Scientist: The target is a DUF2577 domain-containing protein from Lactobacillaceae: MAGETMLSWWANRGGHDSEYSDIVFGTVVTEDPLTIQISNQMMLTEAFLNLSESVTDHKVKMKIDGKETTVTVLGALKKGDGVTMIRQDGGQQFYVLEKTGGDEDE

The starting design is an 89-residue minibinder: SREARRVLREFLEAYREGRRAGDVFRLIMVVNAYMYEVRERPELAGVKEVVARRGRDVLRLIRGMARSKSEFKRRVYEDFRAYYEEFAQ

Where do they meet?

Colleague: All structures and outcomes here are computed, with nothing measured at the bench. The binder's second helix lies along the target's Q41, M42, M43 and L44 and reaches F48. Its first helix also touches Q41, while its fourth covers the target's T45 to F48, along with Q92 and Q93.

Scientist: What does E37→L do in the binder's second helix?

Colleague: It comes out ahead in the prediction and becomes the working design. Neither the glutamate nor the leucine keeps a steady contact with the target, so the interface offers no direct explanation. Leucine may suit the binder's own helix better.

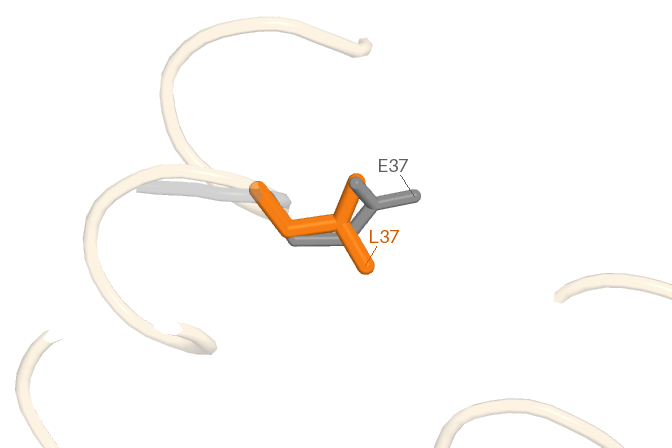
E37→L, with the old binder laid onto the new pose and no target residue near enough to draw; close-ups show old side chains in gray, new ones in orange and target residues in blue. Here and below, any dashes link polar atoms that lie close in one sampled model; the text counts only contacts that most of the models share.

Scientist: What about R19→W/G22→Y/R53→W?

Colleague: That variant ranks far lower, with no reliable placement on the target. None of the original residues has a steady target contact. Adding bulky rings, one in place of a loop glycine, might disturb the binder's shape, but their effects can't be separated.

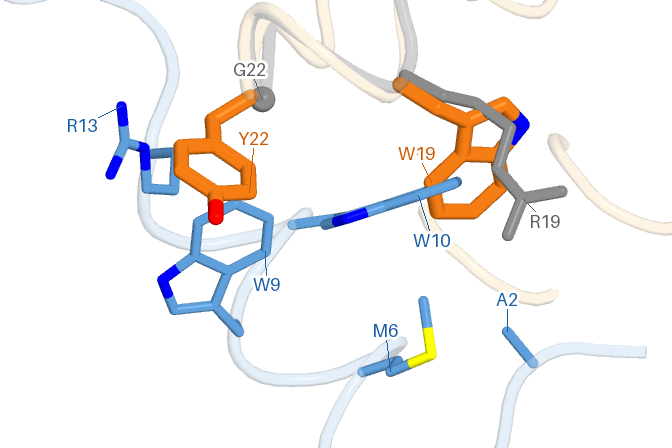
G22→Y and R19→W, laid onto the earlier design's pose, near the target's A2, M6, W9, W10 and R13.

Scientist: How does L27→E/V31→L fare?

Colleague: Predicted affinity increases, and both substitutions join the working design. These second-helix positions have no lasting target contact before or after, and the binder's Y83 actually loses its packing against the target's M43. The contacts leave this gain unexplained.

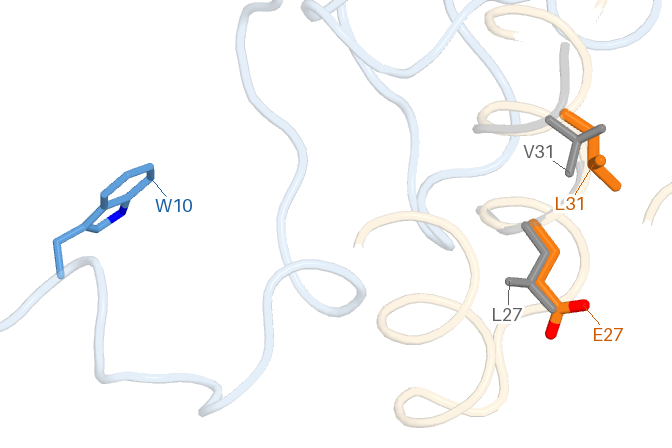
L27→E and V31→L, with the target's W10.

Scientist: And I28→R, in the same helix?

Colleague: It is predicted to destabilize the complex severely, leaving the binder's position uncertain. I28 rests against the target's F48. A branched hydrocarbon suits that aromatic ring, whereas arginine probably brings a charge to a place where it is poorly solvated.

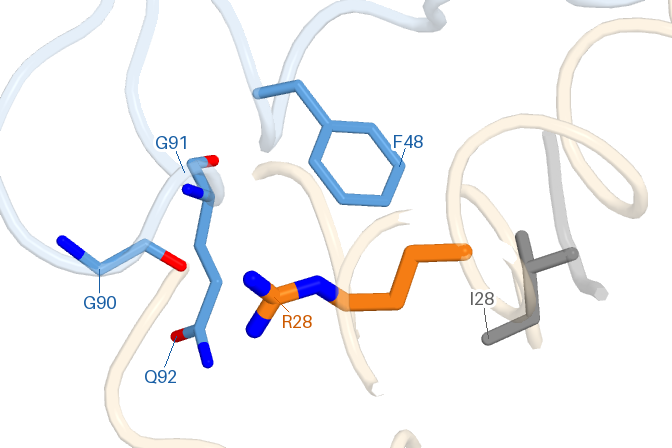
I28→R, laid onto the earlier design's pose, beside the target's F48, G90, G91 and Q92.

Scientist: What happens with E78→R/Y83→R in the fourth helix?

Colleague: The ranking is essentially unchanged, so the working design stays. Position 78 has no steady target contact either way. Y83 only grazes the target's M43, while R83 leans on the target's T45. Meanwhile the binder's D79 loses its own packing on T45 and its hydrogen bond to the target's A47 backbone, so gain and loss may cancel.

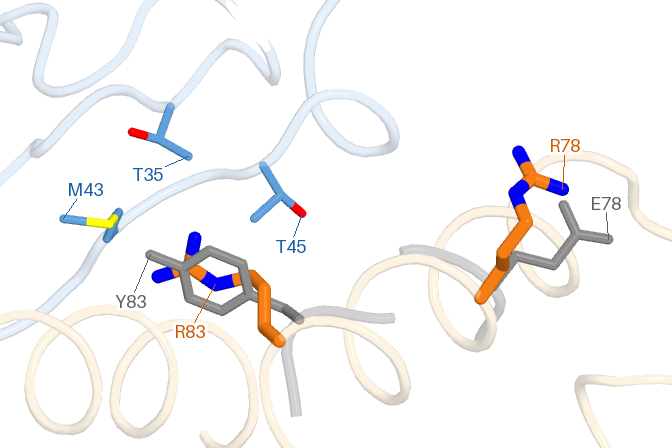
Y83→R and E78→R, with the target's T35, M43 and T45.

Scientist: How about E10→Q/F25→A/N32→Q?

Colleague: It comes out far behind in the prediction, without a trustworthy pose. In the working design, the binder's E10 makes a backbone hydrogen bond to the target's Q41, and F25 sits against the target's F48 and Q92. The binder's N32 touches the target's M43 and hydrogen-bonds to its backbone. Removing the ring or lengthening the amide could each hurt, but this variant doesn't isolate either.

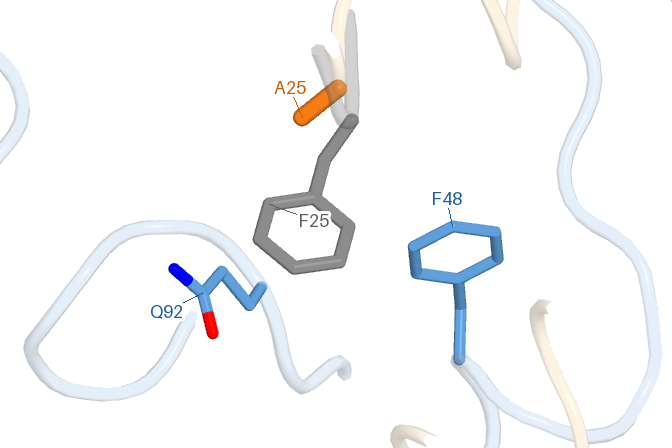
F25→A, laid onto the earlier design's pose, with the target's F48 and Q92.

Scientist: What does R26→L/D79→E/Y83→R give?

Colleague: It is predicted to stabilize the complex, and all three substitutions carry forward. R26 only brushes the target's M42, whereas L26 settles against the target's W10, a natural partner for a nonpolar side chain.

D79 touches the target's T45 and hydrogen-bonds to the A47 backbone. The longer E79 lies along the target's T45, E46 and A47, hydrogen-bonding to T45 and to the backbones of E46 and A47, despite the like charge of E46 nearby. R83 again trades tyrosine's faint contact with M43 for packing on T45.

Elsewhere, the binder's E17 meets the target's L7, and N32 gains packing and a hydrogen bond with T45, while the binder's F72 and V76 lose contact with A47. The richer network around T45 and the contact with W10 are both plausible causes, so no single substitution gets the credit.

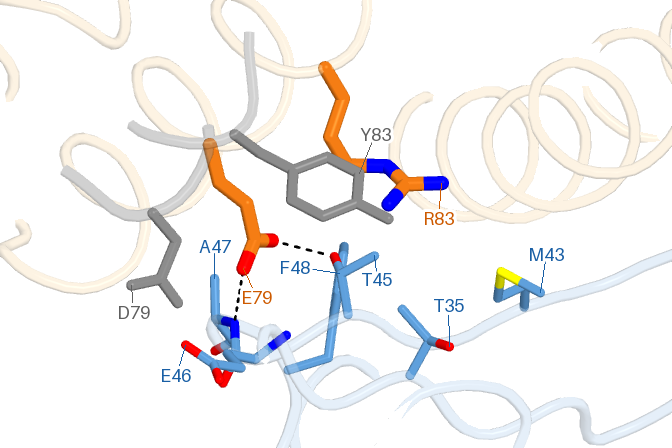
D79→E and Y83→R, with the target's T35, M43, T45, E46, A47 and F48.

Scientist: What about F25→S alone?

Colleague: Predicted affinity decreases sharply. Serine still touches the target's F48 and Q92, but a small polar group presumably cannot cover them as a phenyl ring does. The binder also loses N32's hydrogen bond to T45 and F72's contact with Q92.

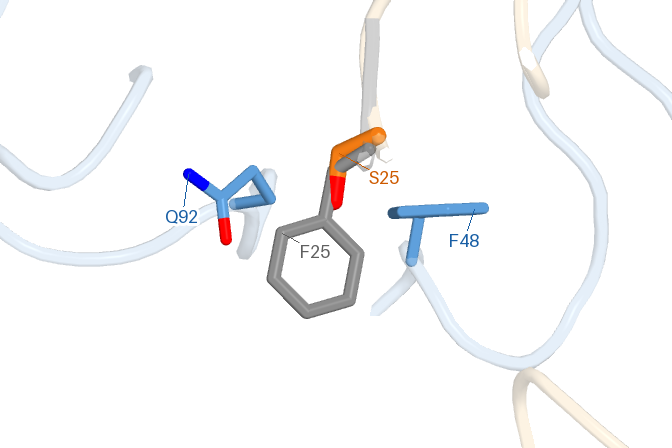
F25→S, with the target's F48 and Q92.

Scientist: And F72→H/R75→L?

Colleague: The variant ranks about level with the working design and isn't adopted. F72 lies against the target's F48, Q92 and Q93. Histidine gives up F48 but keeps both glutamines and hydrogen-bonds to the backbones of the target's A47 and Q92. R75 rests on A47, which L75 hardly reaches. The new polar bonds may make up for the lost packing.

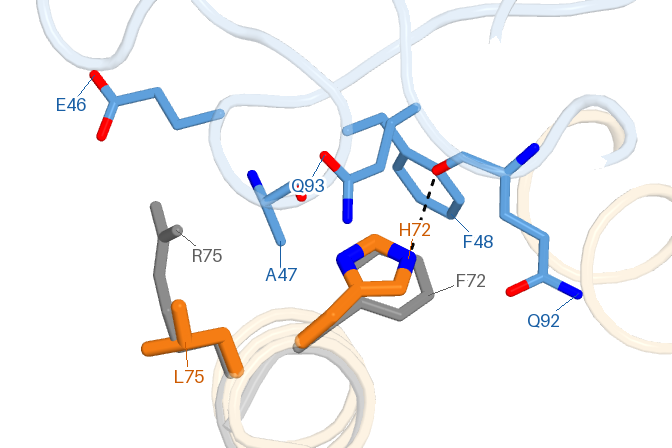
F72→H and R75→L, with the target's E46, A47, F48, Q92 and Q93.

Scientist: What does F72→Y do by itself?

Colleague: It ranks much lower, and no dependable pose emerges. Tyrosine adds only a hydroxyl to the ring that meets the target's F48, Q92 and Q93. That extra length and polarity may be hard to accommodate, though without a pose this is a guess.

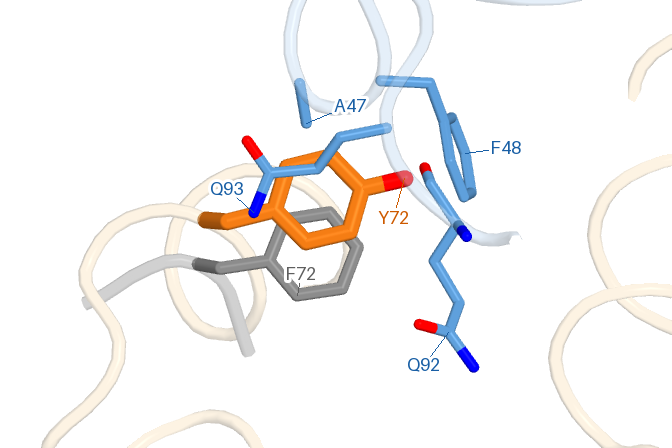
F72→Y, laid onto the earlier design's pose, with the target's A47, F48, Q92 and Q93.

Scientist: And F72→A?

Colleague: That falls far behind in the prediction, also with no reliable placement. A methyl group is probably too small to span the target surface that phenylalanine covers from F48 to Q93.

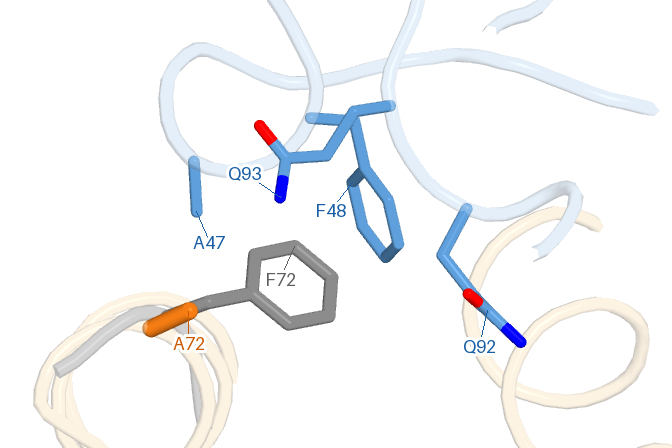
F72→A, laid onto the earlier design's pose, with the target's A47, F48, Q92 and Q93.

Scientist: How does F72→L compare?

Colleague: Leucine is predicted to destabilize the complex greatly. It keeps contact with the target's Q93 but loses F48 and Q92. Being nonpolar seems insufficient here, and a flat ring of suitable size appears to matter.

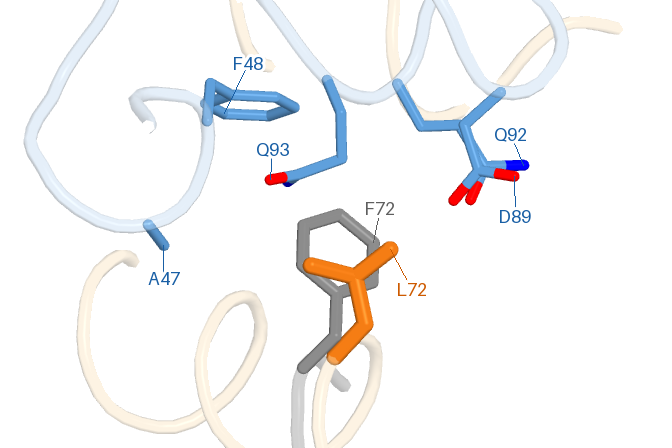
F72→L, with the target's A47, F48, D89, Q92 and Q93.

Scientist: What comes of F25→T/Y34→H/Y36→T?

Colleague: There is a large decrease in predicted affinity. T25 still touches the target's F48 and Q92, and H34 keeps tyrosine's packing and hydrogen bond with the target's Q41. T36 retains the target's M43 but loses V29. The binder's E10 backbone bond to Q41 and N32's bond to the M43 backbone also disappear. Losing the ring at 25 fits the serine result, though the other substitutions may contribute.

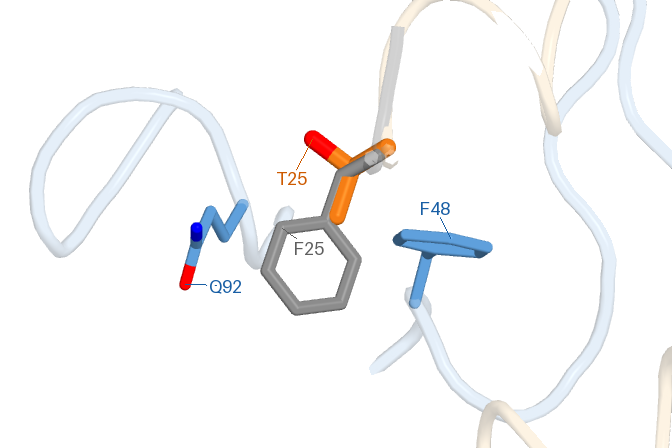
F25→T, with the target's F48 and Q92.

Scientist: What about A33→G/F72→Y/R75→H?

Colleague: This one ranks lower. A33 nestles against the target's Q41 and M42, while glycine only skims Q41 and M43. Y72 touches the target's F48 and Q93 and swaps packing on Q92 for a hydrogen bond to its backbone. H75 stays on the target's A47. The binder's E10 and A14 lose their hold on Q41, and N32 loses its bond to the M43 backbone.

Glycine may loosen the second helix, but the blame can't be assigned. Tyrosine does find a pose here, with a smaller penalty than it has alone, so its fit seems to depend on its surroundings.

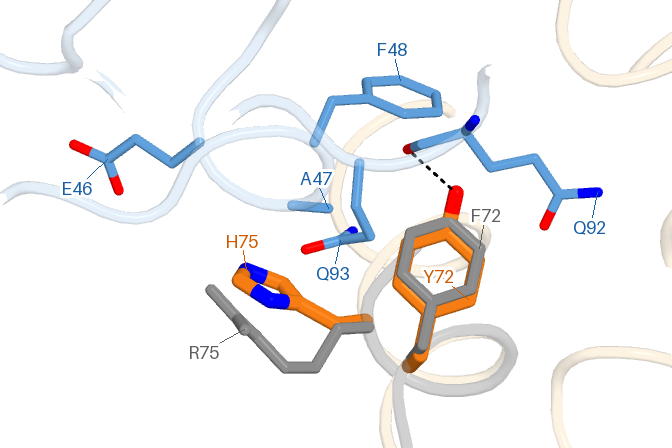
F72→Y and R75→H, with the target's E46, A47, F48, Q92 and Q93.

Scientist: And A14→D/N32→T?

Colleague: The pair comes out well behind in the prediction, a large drop, and the pose shifts. A14 sits against the target's Q41, whereas aspartate makes only glancing contact with the target's A2, M6 and Q41. T32 still touches the target's M43, but lacks asparagine's packing on T45 and its hydrogen bonds to T45 and the M43 backbone. The binder's E10 and Y34 lose their hydrogen bonds to Q41, although F72 regains A47. Either substitution could be responsible.

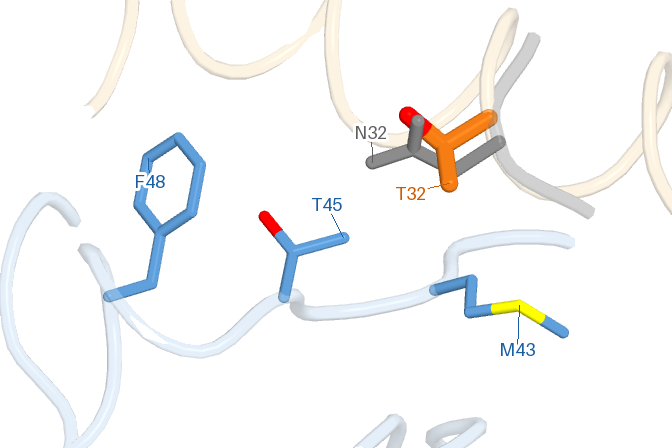
N32→T, with the target's M43, T45 and F48.

Scientist: What does A14→L do on its own?

Colleague: Predicted affinity decreases. Leucine still touches the target's Q41, and F72 again picks up A47, but the hydrogen bonds from E10 and Y34 to Q41 vanish, as does N32's to T45. Both variants with a larger residue at 14 lose those Q41 bonds, which suggests that alanine lets the first helix sit close.

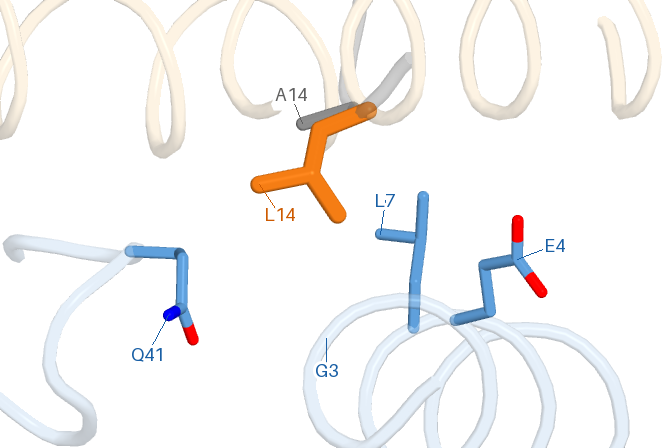
A14→L, with the target's G3, E4, L7 and Q41.

Scientist: Which design is best overall?

Colleague: The one carrying R26→L/L27→E/V31→L/E37→L/D79→E/Y83→R, which ranks far higher than the start and has a confidently predicted interface: SREARRVLREFLEAYREGRRAGDVFLEIMVLNAYMYLVRERPELAGVKEVVARRGRDVLRLIRGMARSKSEFKRRVYEEFRARYEEFAQ

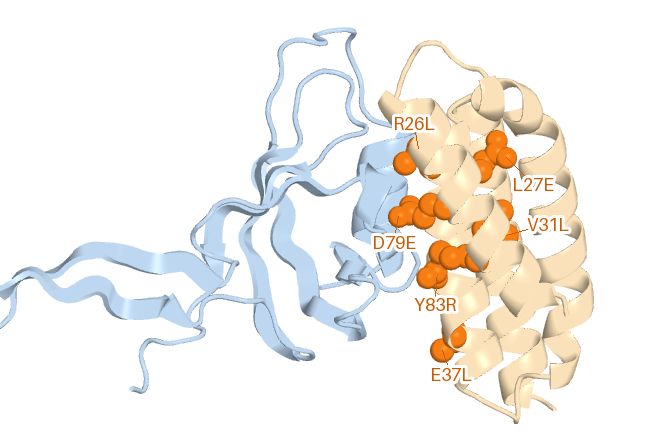
The whole final complex, with the target in pale blue, the binder in pale orange and side chains that differ from the start as orange spheres.

Scientist: So what does this target want from a binder?

Colleague: The predictions favor a nonpolar cluster around the target's F48, made of the binder's F25, I28, M29, F72 and V76. They favor phenylalanine at 25, an uncharged, greasy residue at 28, and phenylalanine at 72, where histidine holds level in the company of R75→L. M29, never varied, also pairs its backbone with the target's M43.

Along the target's Q41 to A47, the best model combines close packing with hydrogen bonds: small alanines at binder positions 14 and 33, Y34 on Q41, N32 bridging M43 and T45, and E79 reaching T45 and the backbone beyond it. E79 and R83 are favored as a set with L26, which covers the target's W10.

The predictions argue against small polar residues at 25, arginine at 28, alanine, leucine or tyrosine at 72, extra bulk at 14, and the combination of large rings at 19, 22 and 53. They also favor L37 and the E27/L31 pair, so positions with no steady target contact deserve attention too.